Study questions on a nanobody against a bacterial YCII-related protein

The surface that this binder covers combines helix faces with neighboring loops and a short stretch of strand. It is rich in charge: acidic side chains line much of the helical part, with a few basic ones among them, and a tryptophan offers a broad nonpolar patch. The loops add small residues and exposed backbone. The target is a YCII-related domain-containing protein from bacteria, and the binder is a nanobody, a single antibody domain that makes contact through three variable loops (CDR1, CDR2 and CDR3) and parts of its framework. Structures and binding effects alike are computed by a model, not measured in a laboratory.

Target sequence: MRFMVIVKATQASEAGEMPSEELLAAMGRYNEELVKAGVMLAGEGLQPSAKGARVRFSGNARTVIDGPFAETRELIAGFWMFQVASLEEAIEWVKRCPNPFDGESEIEIRQVFEAEDFGEEFTPELREREERLRAELEKRN
Starting binder sequence: EVQLVESGGGLVQAGGSLRLSCVASGIGSGLINMAWYRQPPGNERDWVATIADEFTLYADSVKGRFTVSRDNAKNTLYLQMNSLEPEDTATYYCWDNQRNIWGQGTLVTVSS

Co-folded model of the target and the binder:
């Protein structure tokens, strides 16, 4: 199973405050543990929402909404992609993470869809196309 | 080709102990991240314990009763199960995280 592990934003991260050298070092050690354990498939930090946008879809309409966005706790400051076999195992790995911010913060864990999770509308032809695209992306890495 | 074979399951009375083994064959680069999972009869597979690099992790339901360990020289993963309860009744599987490979399982039955 794959899990998206989402670092929730704070007021500080949305204001562009940088982590301390000590926190960056602790996060680096945590990332090394994840890599050595084969748990981390990907991981990145994100810029504040002020540097982002949303595209809202309504029928044929496409509306651009520039950042920053409200509801800071619903925003994202970073993520990992984990390879584990259960949510409970993913949670225990996440508990080892240093607190990503000063004060209270949250990490949200969400399971990623796999091909077998889709119904009959995900035909063999559609699966084959998806597999070709994934293979091409892997070659570029 | 890597294969995982569990052994050591059986019938035990509540309060008893068992030690499970998982022998890996066809290993080229060793065992870095290994886990025990269990599937109770008629239920989904539950995580039990993980040993990865220098770390061990346990499900709350088994913490303090179960111990995961490994012997890299023998390519073998162990699960020591103490103070067994009827709810520990399940088929126990080992899992190799890096290769995404499961063993065939070993049945543990805990009678009251």
């Amino acid at each position: 199973m794959r899990f998206m592990v989402i670092v929730k934003a704070t007021q500080a991260s949305e204001a562009g405050e940088m982590p301390s050298e000590e926190l960056l070092a602790a996060m680096g050690r945590y990332n090394e543990e994840l890599v050595k354990a084969g748990v981390m498939l990907a991981g990145e930090g994100l810029q504040p929402s002020a540097k982002g946008a949303r595209v809202r879809f309504s029928g044929n309409a496409r509306t651009v909404i520039d950042g920053p966005f409200a509801e800071t706790r619903e925003l994202i400051a970073g993520f990992w992609m984990f390879q584990v076999a259960s949510l409970e195992e993913a949670i225990e790995w996440v508990k080892r993470c240093p607190n990503p911010f000063d004060g209270e913060s949250e990490i949200e864990i969400r399971q990623v869809f796999e091909a077998e999770d889709f119904g009959e509308e995900f035909t063999p032809e559609l699966r084959e196309r998806e597999e070709r695209l994934r293979a091409e992306l892997e070659k570029r890495n | 080709e890597v294969q995982l074979v569990e052994s050591g399951g059986g019938l035990v009375q509540a309060g008893g102990s068992l030690r499970l083994s998982c022998v890996a064959s066809g290993i080229g680069s060793g065992l870095i991240n290994m886990a025990w999972y269990r599937q109770p009869p008629g239920n989904e597979r539950d995580w039990v314990a993980t040993i990865a690099d220098e770390f061990t992790l346990y499900a709350d339901s088994v913490k303090g009763r179960f111990t995961v360990s490994r012997d890299n020289a023998k390519n073998t993963l162990y699960l020591q199960m103490n103070s067994l309860e009827p709810e520990d009744t399940a088929t126990y599987y080992c899992w190799d995280n890096q290769r995404n490979i499961w063993g065939q399982g070993t049945l543990v039955t805990v009678s009251s």

Residues are numbered sequentially along each chain as shown, not by an antibody numbering scheme. In the starting model, the binder's Y37 and W47 (framework), T50, A52, F55 and L57 (CDR2), and W95 and N97 (CDR3) supply most of the contacts, with N33 in CDR1 bonding to the backbone of the target's A37. Each design below is compared with the current lead, which at first is the starting binder.

Q: The first design combines two edits, F to S at position 55 in CDR2 and Q to D at position 98 in CDR3. What happens?

A: Together they are predicted to improve binding, and both are carried forward. F55 lies against the target's E33 and R96. S55 instead hydrogen-bonds to E33 and rests on W93. A small polar side chain probably suits acidic E33 better than a phenylalanine ring, which cannot form that bond. Position 98 goes from no steady contact to a marginal one with the target's G38, so its share is unclear.

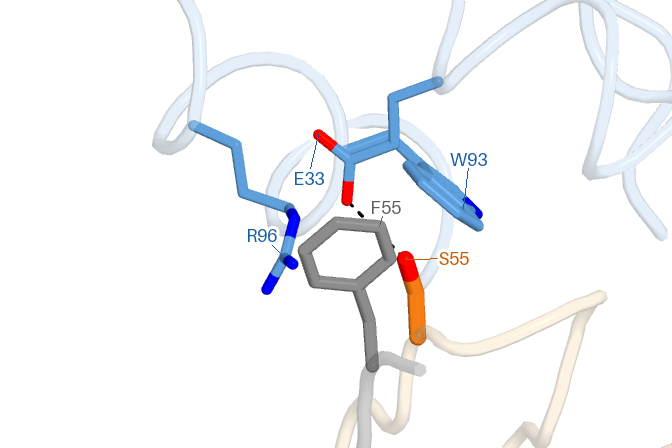
Close-up of F to S at position 55, with the old side chain in gray, the new one in orange and the target's E33, W93 and R96 in blue. Dashes in these pictures mark polar contacts in a single prediction; some don't hold up in repeat predictions, and the text doesn't count them.

Q: Next come two CDR2 edits, D to E at position 53 and L to E at position 57. How does this design fare?

A: It is predicted to impair binding severely, so the current lead stays. In the lead, D53 touches the target's K36, while L57 nestles against E92, W93 and R96. The model finds no reliable placement for the variant, so its new contacts cannot be read. One likely handicap is E57, which puts a negative charge where a nonpolar side chain sat, close to the target's own E92.

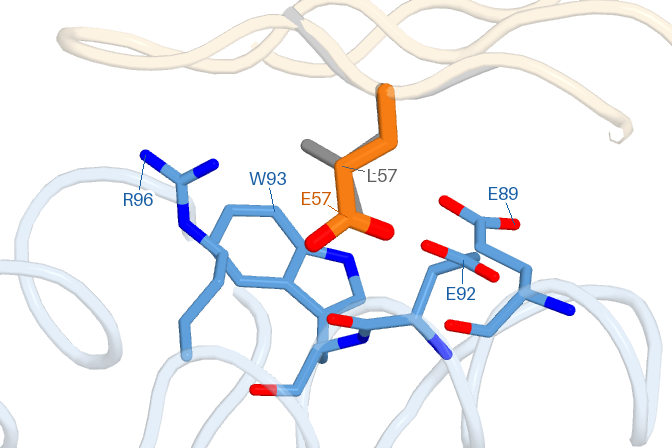
Close-up of L to E at position 57, laid onto the earlier design's pose, with the target's E89, E92, W93 and R96.

Q: What follows from M to V at position 34 in CDR1, paired with A to K at position 59 at the end of CDR2?

A: The pair is predicted to improve binding, and both edits join the lead. A59 only grazes the target's E88, whereas K59 lies along it and forms a salt bridge. The gain plausibly comes from placing a positive charge beside a negative one. Position 34 has no steady target contact before or after, so the contacts say nothing about its contribution.

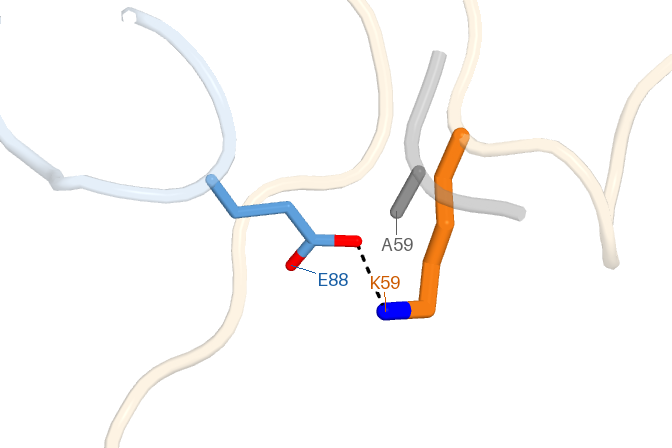
Close-up of A to K at position 59, with the target's E88.

Q: T to M at position 50, in CDR2, is tested alone. What is the effect?

A: Binding is predicted to be strongly impaired, and the edit is dropped. T50 hydrogen-bonds to the target's E89 and also packs against it. With M50 the model offers no dependable pose. Methionine is larger and nonpolar, so it is probably a poor substitute for threonine's hydroxyl beside an acidic residue.

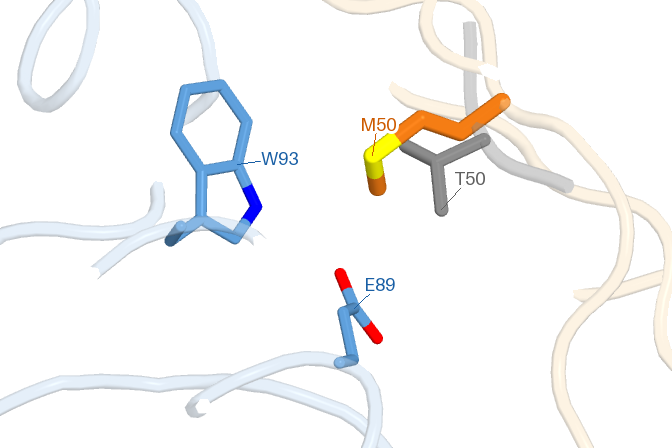
Close-up of T to M at position 50, with the target's E89 and W93.

Q: Another design changes CDR2 twice, with L to F at position 57 and K to R at position 59. Does it help?

A: No; it is predicted to impair binding by a wide margin, and the lead is unchanged. F57 still meets the target's W93 and R96 but loses E92. R59 keeps the salt bridge with E88 but not the packing, and S55 no longer rests on W93. Since the charge pair survives, the bulkier, flat ring at 57 may be part of the trouble, though the two edits are not separated.

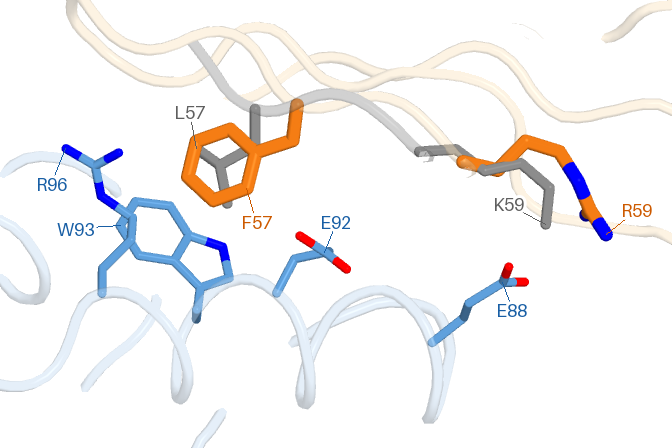
Close-up of L to F at position 57 and K to R at position 59, with the target's E88, E92, W93 and R96.

Q: T to G at position 56, in CDR2, is a single edit. What does it do?

A: This one is predicted to impair binding heavily, and T56 is kept. The residue itself has only a marginal contact with the target's R96, before and after. The differences lie elsewhere: N33 switches its bond from the backbone of A37 to that of K36, and Y37 gives up its contacts with S86 for a bond to the backbone of A85, while D53 gains a salt bridge with K36. Glycine makes a chain more flexible, which may let the loop shift, but the contacts do not prove it.

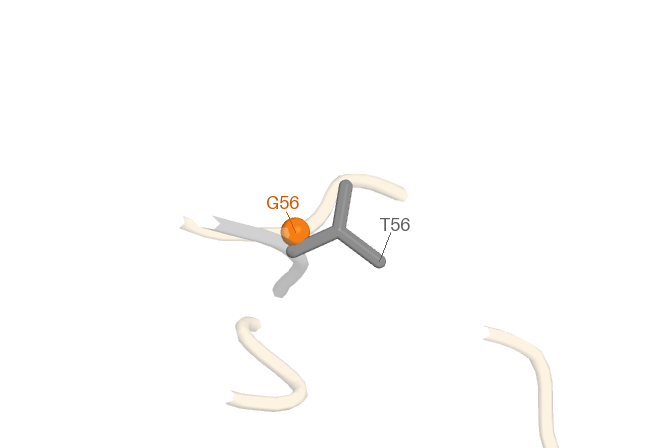
Close-up of T to G at position 56, where no target residue is close enough to be drawn.

Q: What if T becomes S at position 50 and T becomes Q at position 56?

A: The combination is predicted to impair binding greatly, leaving the lead in place. T50 holds the target's E89 and T56 skims R96, but the variant's pose is too uncertain to show what replaces them. Serine keeps the hydroxyl and loses only a methyl group, so the known contacts do not explain the size of the drop, nor which edit is responsible.

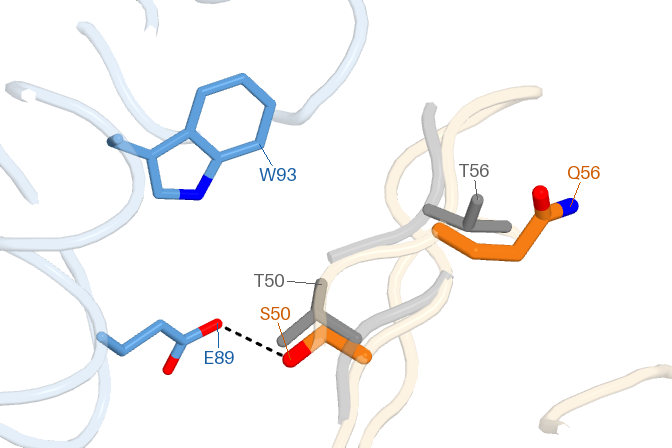
Close-up of T to S at position 50 and T to Q at position 56, with the target's E89 and W93.

Q: Consider L to R at position 57 in CDR2 together with D to N at position 98 in CDR3. What is the result?

A: A severe loss: the design is predicted to impair binding, and neither edit is kept. L57 sits against the target's E92, W93 and R96, while D98 has only a slight contact with G38. No trustworthy pose emerges for the variant. R57 would bring a positive charge to a largely nonpolar contact and near the target's R96, a plausible reason for the loss.

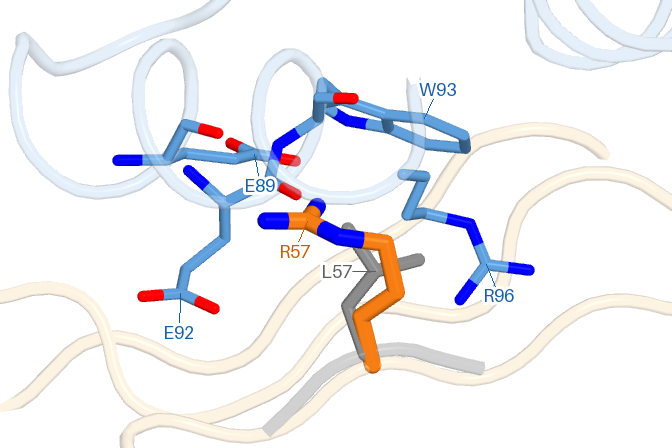
Close-up of L to R at position 57, laid onto the earlier design's pose, with the target's E89, E92, W93 and R96.

Q: In CDR2, L to A at position 57 is joined by K to W at position 59. How does the design compare?

A: Far below the lead, since it is predicted to impair binding strongly. In the lead, L57 covers the target's E92, W93 and R96, and K59 pairs with E88. The variant's placement is unsure, but alanine is too short to fill leucine's space and tryptophan has no charge to offer E88. Either change could plausibly hurt.

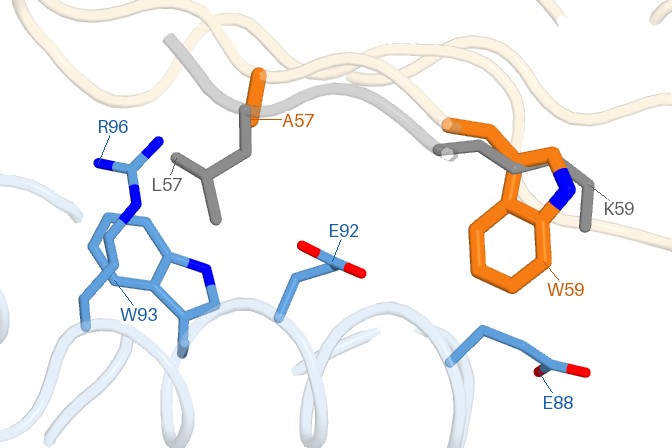
Close-up of L to A at position 57 and K to W at position 59, with the target's E88, E92, W93 and R96.

Q: This design pairs A to T at position 52 in CDR2 with N to M at position 97 in CDR3. Is it an advance?

A: It is not; binding is predicted to be markedly impaired, and the lead stands. A52 fits against the target's A37 and W93, and N97 hydrogen-bonds to the backbone of Q83 while packing on that residue. The model gives no firm pose for the variant. Methionine is a poor hydrogen-bonding replacement for asparagine, which may matter here, but T52 could also contribute.

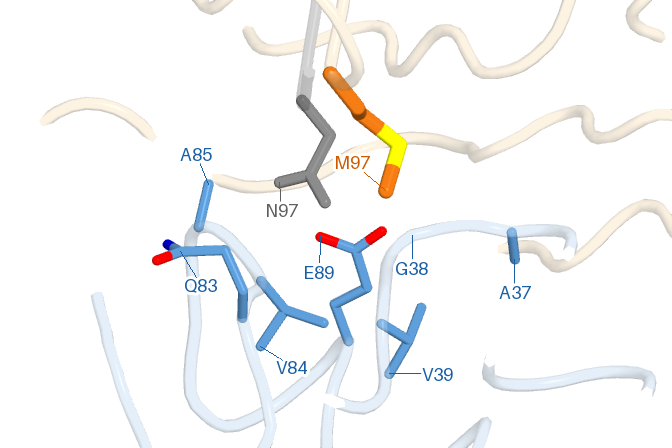
Close-up of N to M at position 97, with the target's A37, G38, V39, Q83, V84, A85 and E89.

Q: A to T at position 52 returns, now with K to N at position 59, both in CDR2. What changes?

A: The design is predicted to impair binding, though less drastically than many others, and it is set aside. T52 keeps the contacts with the target's A37 and W93. N59 barely meets E88, so the salt bridge is gone, and D53 and S55 lose their packing on K36 and W93. New bonds appear: N33 to the backbone of K36, the backbone of W47 to E88, and a salt bridge from E54 to K36. They do not make up the deficit. Losing the positive charge at 59 is a likely factor.

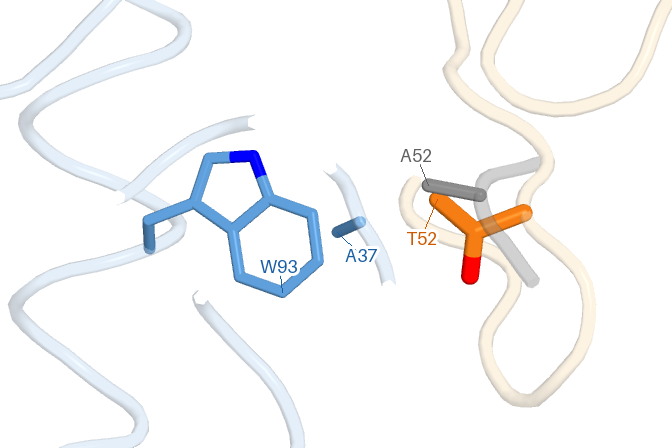
Close-up of A to T at position 52, with the target's A37 and W93.

Q: What comes of L to F at position 57 in CDR2 with N to E at position 97 in CDR3?

A: Binding is predicted to be badly impaired, and both original residues remain. The lead uses L57 against the target's E92, W93 and R96, and N97 on Q83 and its backbone. The variant has no settled pose to compare. Exchanging a neutral amide for a negative charge at 97 and a compact side chain for a large ring at 57 may both be unfavorable.

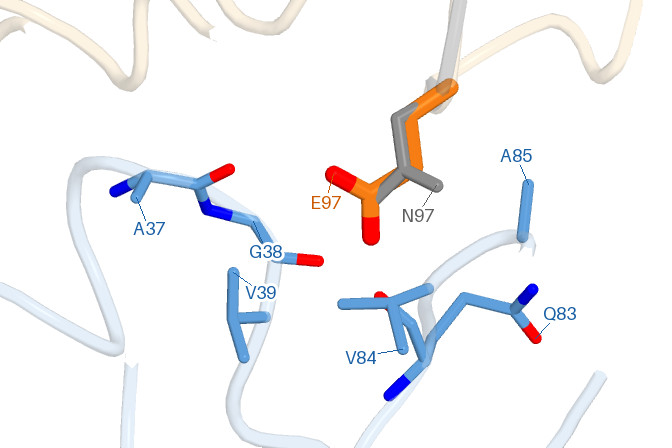
Close-up of N to E at position 97, laid onto the earlier design's pose, with the target's A37, G38, V39, Q83, V84 and A85.

Q: Two more CDR2 edits are S to Y at position 55 and L to V at position 57. Where does this design land?

A: Well behind the lead, as it is predicted to impair binding greatly. S55 bonds to the target's E33 and touches W93, with L57 beside it on E92, W93 and R96. The modelled pose is too uncertain to trace new contacts. Y55 puts a bulky ring where a small side chain fits, and V57 is shorter than leucine, so a poorer fit is a reasonable inference.

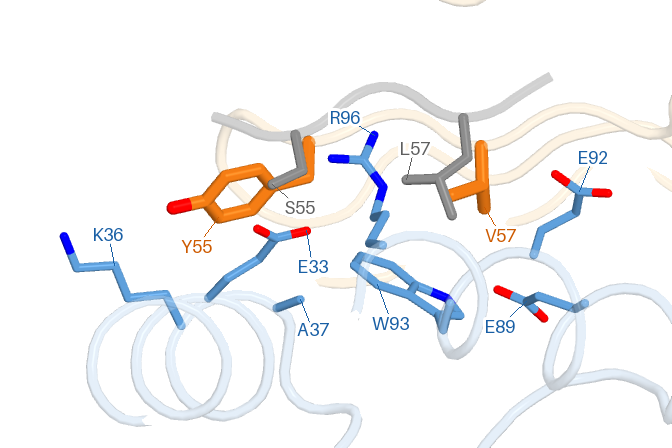
Close-up of S to Y at position 55 and L to V at position 57, with the target's E33, K36, A37, E89, E92, W93 and R96.

Q: Y to D at position 58, in CDR2, stands alone. What is its effect?

A: The edit is predicted to impair binding sharply, and Y58 stays. Both residues make only a glancing contact with the target's E92. N33 gains a bond to the backbone of K36 and N97 one to the backbone of G38, while S55 loses W93. A new negative charge near E92 is a plausible cost that the added bonds do not offset.

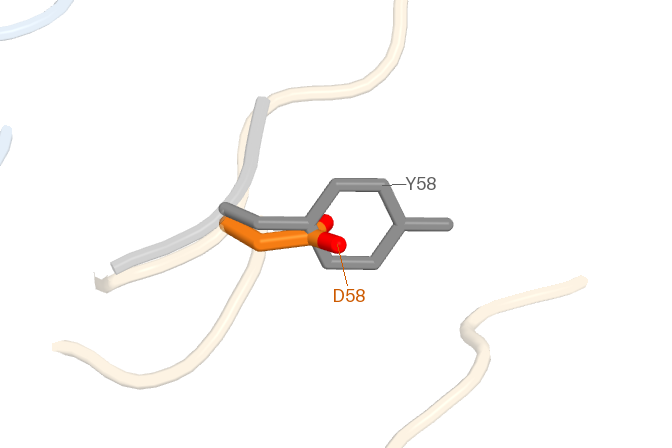
Close-up of Y to D at position 58, where no target residue is close enough to be drawn.

Q: L to I at position 57, in CDR2, is the mildest change yet at this site. Is it tolerated?

A: Not fully: it is predicted to impair binding, if less severely than many edits, so L57 is retained. I57 still packs against the target's W93 and R96 but loses E92. The two side chains are equally greasy and similar in size, so the difference probably lies in their branching shape.

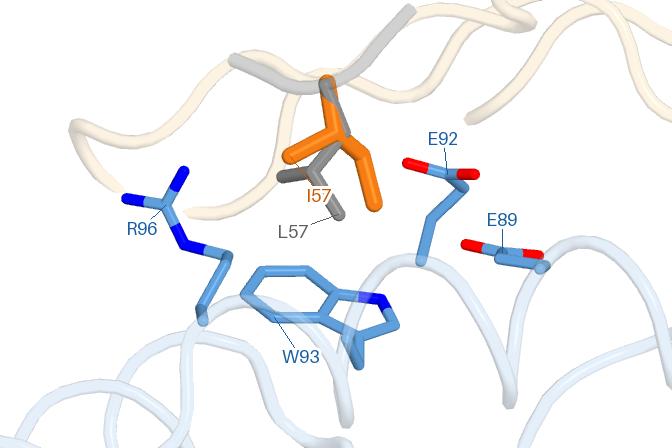
Close-up of L to I at position 57, with the target's E89, E92, W93 and R96.

Q: Next, D to E at position 53 in CDR2 meets N to E at position 97 in CDR3. What happens?

A: The design is predicted to impair binding by a large amount, and neither edit is adopted. E53 keeps its contact with the target's K36. E97, however, loses the bond to the backbone of Q83 and its packing there, touching G38 instead. N33 gains a bond to the backbone of K36, and E54 gains a salt bridge with the same residue. The lost contacts at 97 are the likelier cause, but the edits came together.

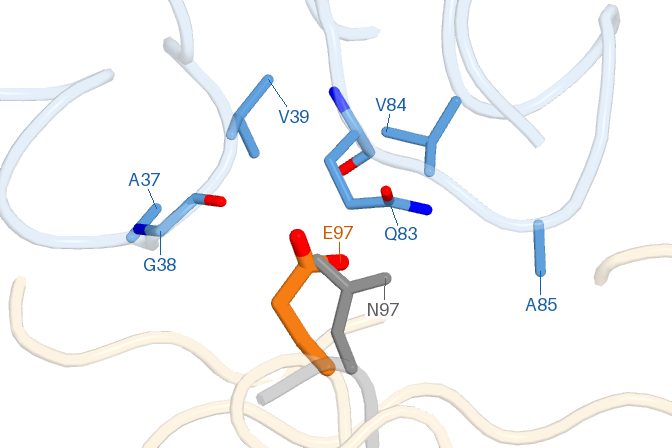
Close-up of N to E at position 97, with the target's A37, G38, V39, Q83, V84 and A85.

Q: N to K at position 100, in CDR3, is made alone. What does it bring?

A: It is predicted to improve binding and becomes part of the lead. N100 only brushes the target's Q83, whereas K100 packs against it. Lysine's longer side chain probably gives it more to lay along that residue.

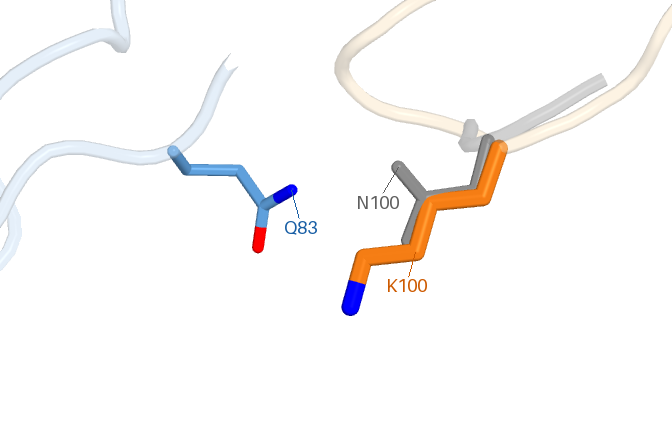
Close-up of N to K at position 100, with the target's Q83.

The best design overall is therefore the starting binder with S55, D98, V34, K59 and K100, and its predicted binding is far better than the starting binder's.

Final binder sequence: EVQLVESGGGLVQAGGSLRLSCVASGIGSGLINVAWYRQPPGNERDWVATIADESTLYKDSVKGRFTVSRDNAKNTLYLQMNSLEPEDTATYYCWDNDRKIWGQGTLVTVSS

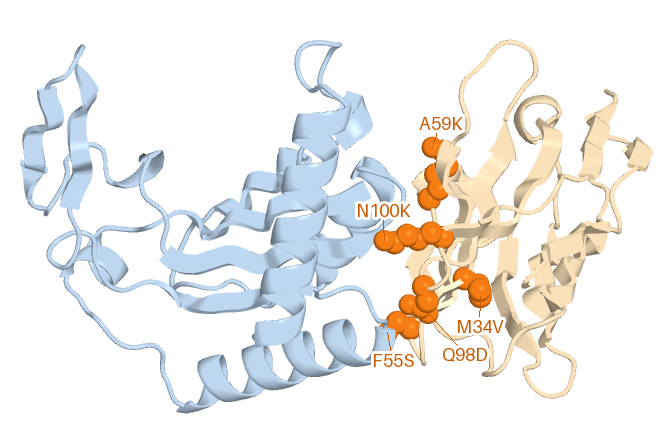
The whole final complex, with the target in pale blue, the binder in pale orange and the side chains that differ from the start as orange spheres.

What does this target want from a binder? The predictions favor leucine at position 57, against the target's E92, W93 and R96. Isoleucine alone is worse there, and every design with a charged, smaller, or aromatic residue at 57 also falls behind, though those came with other edits. They favor threonine at 50, beside E89, where methionine alone costs a great deal. Near E88, a positive side chain at 59 looks best: lysine arrived in an improved design, and designs replacing it lost ground, always with a second edit present. Near E33, a small polar residue at 55 seems preferable to a bulky ring, with the same caution.

In CDR3, asparagine at 97 appears valuable for reaching the backbone of Q83, since designs with methionine or glutamate there do poorly, again in combinations. Lysine at 100, tested alone, adds packing on Q83. T56 and Y58 are worth keeping despite their slight contacts, as T56G and Y58D each do serious harm alone. A52 has a close fit, but its threonine variants never appear by themselves, and the separate effects of V34 and D98 remain unknown. N33, Y37, W47 and W95 make contacts in the final model but are never varied, so their importance is only suggested. Above all, the predictions advise against adding negative charge near E92, and against trading away a well-fitted side chain in the hope that new contacts elsewhere will compensate.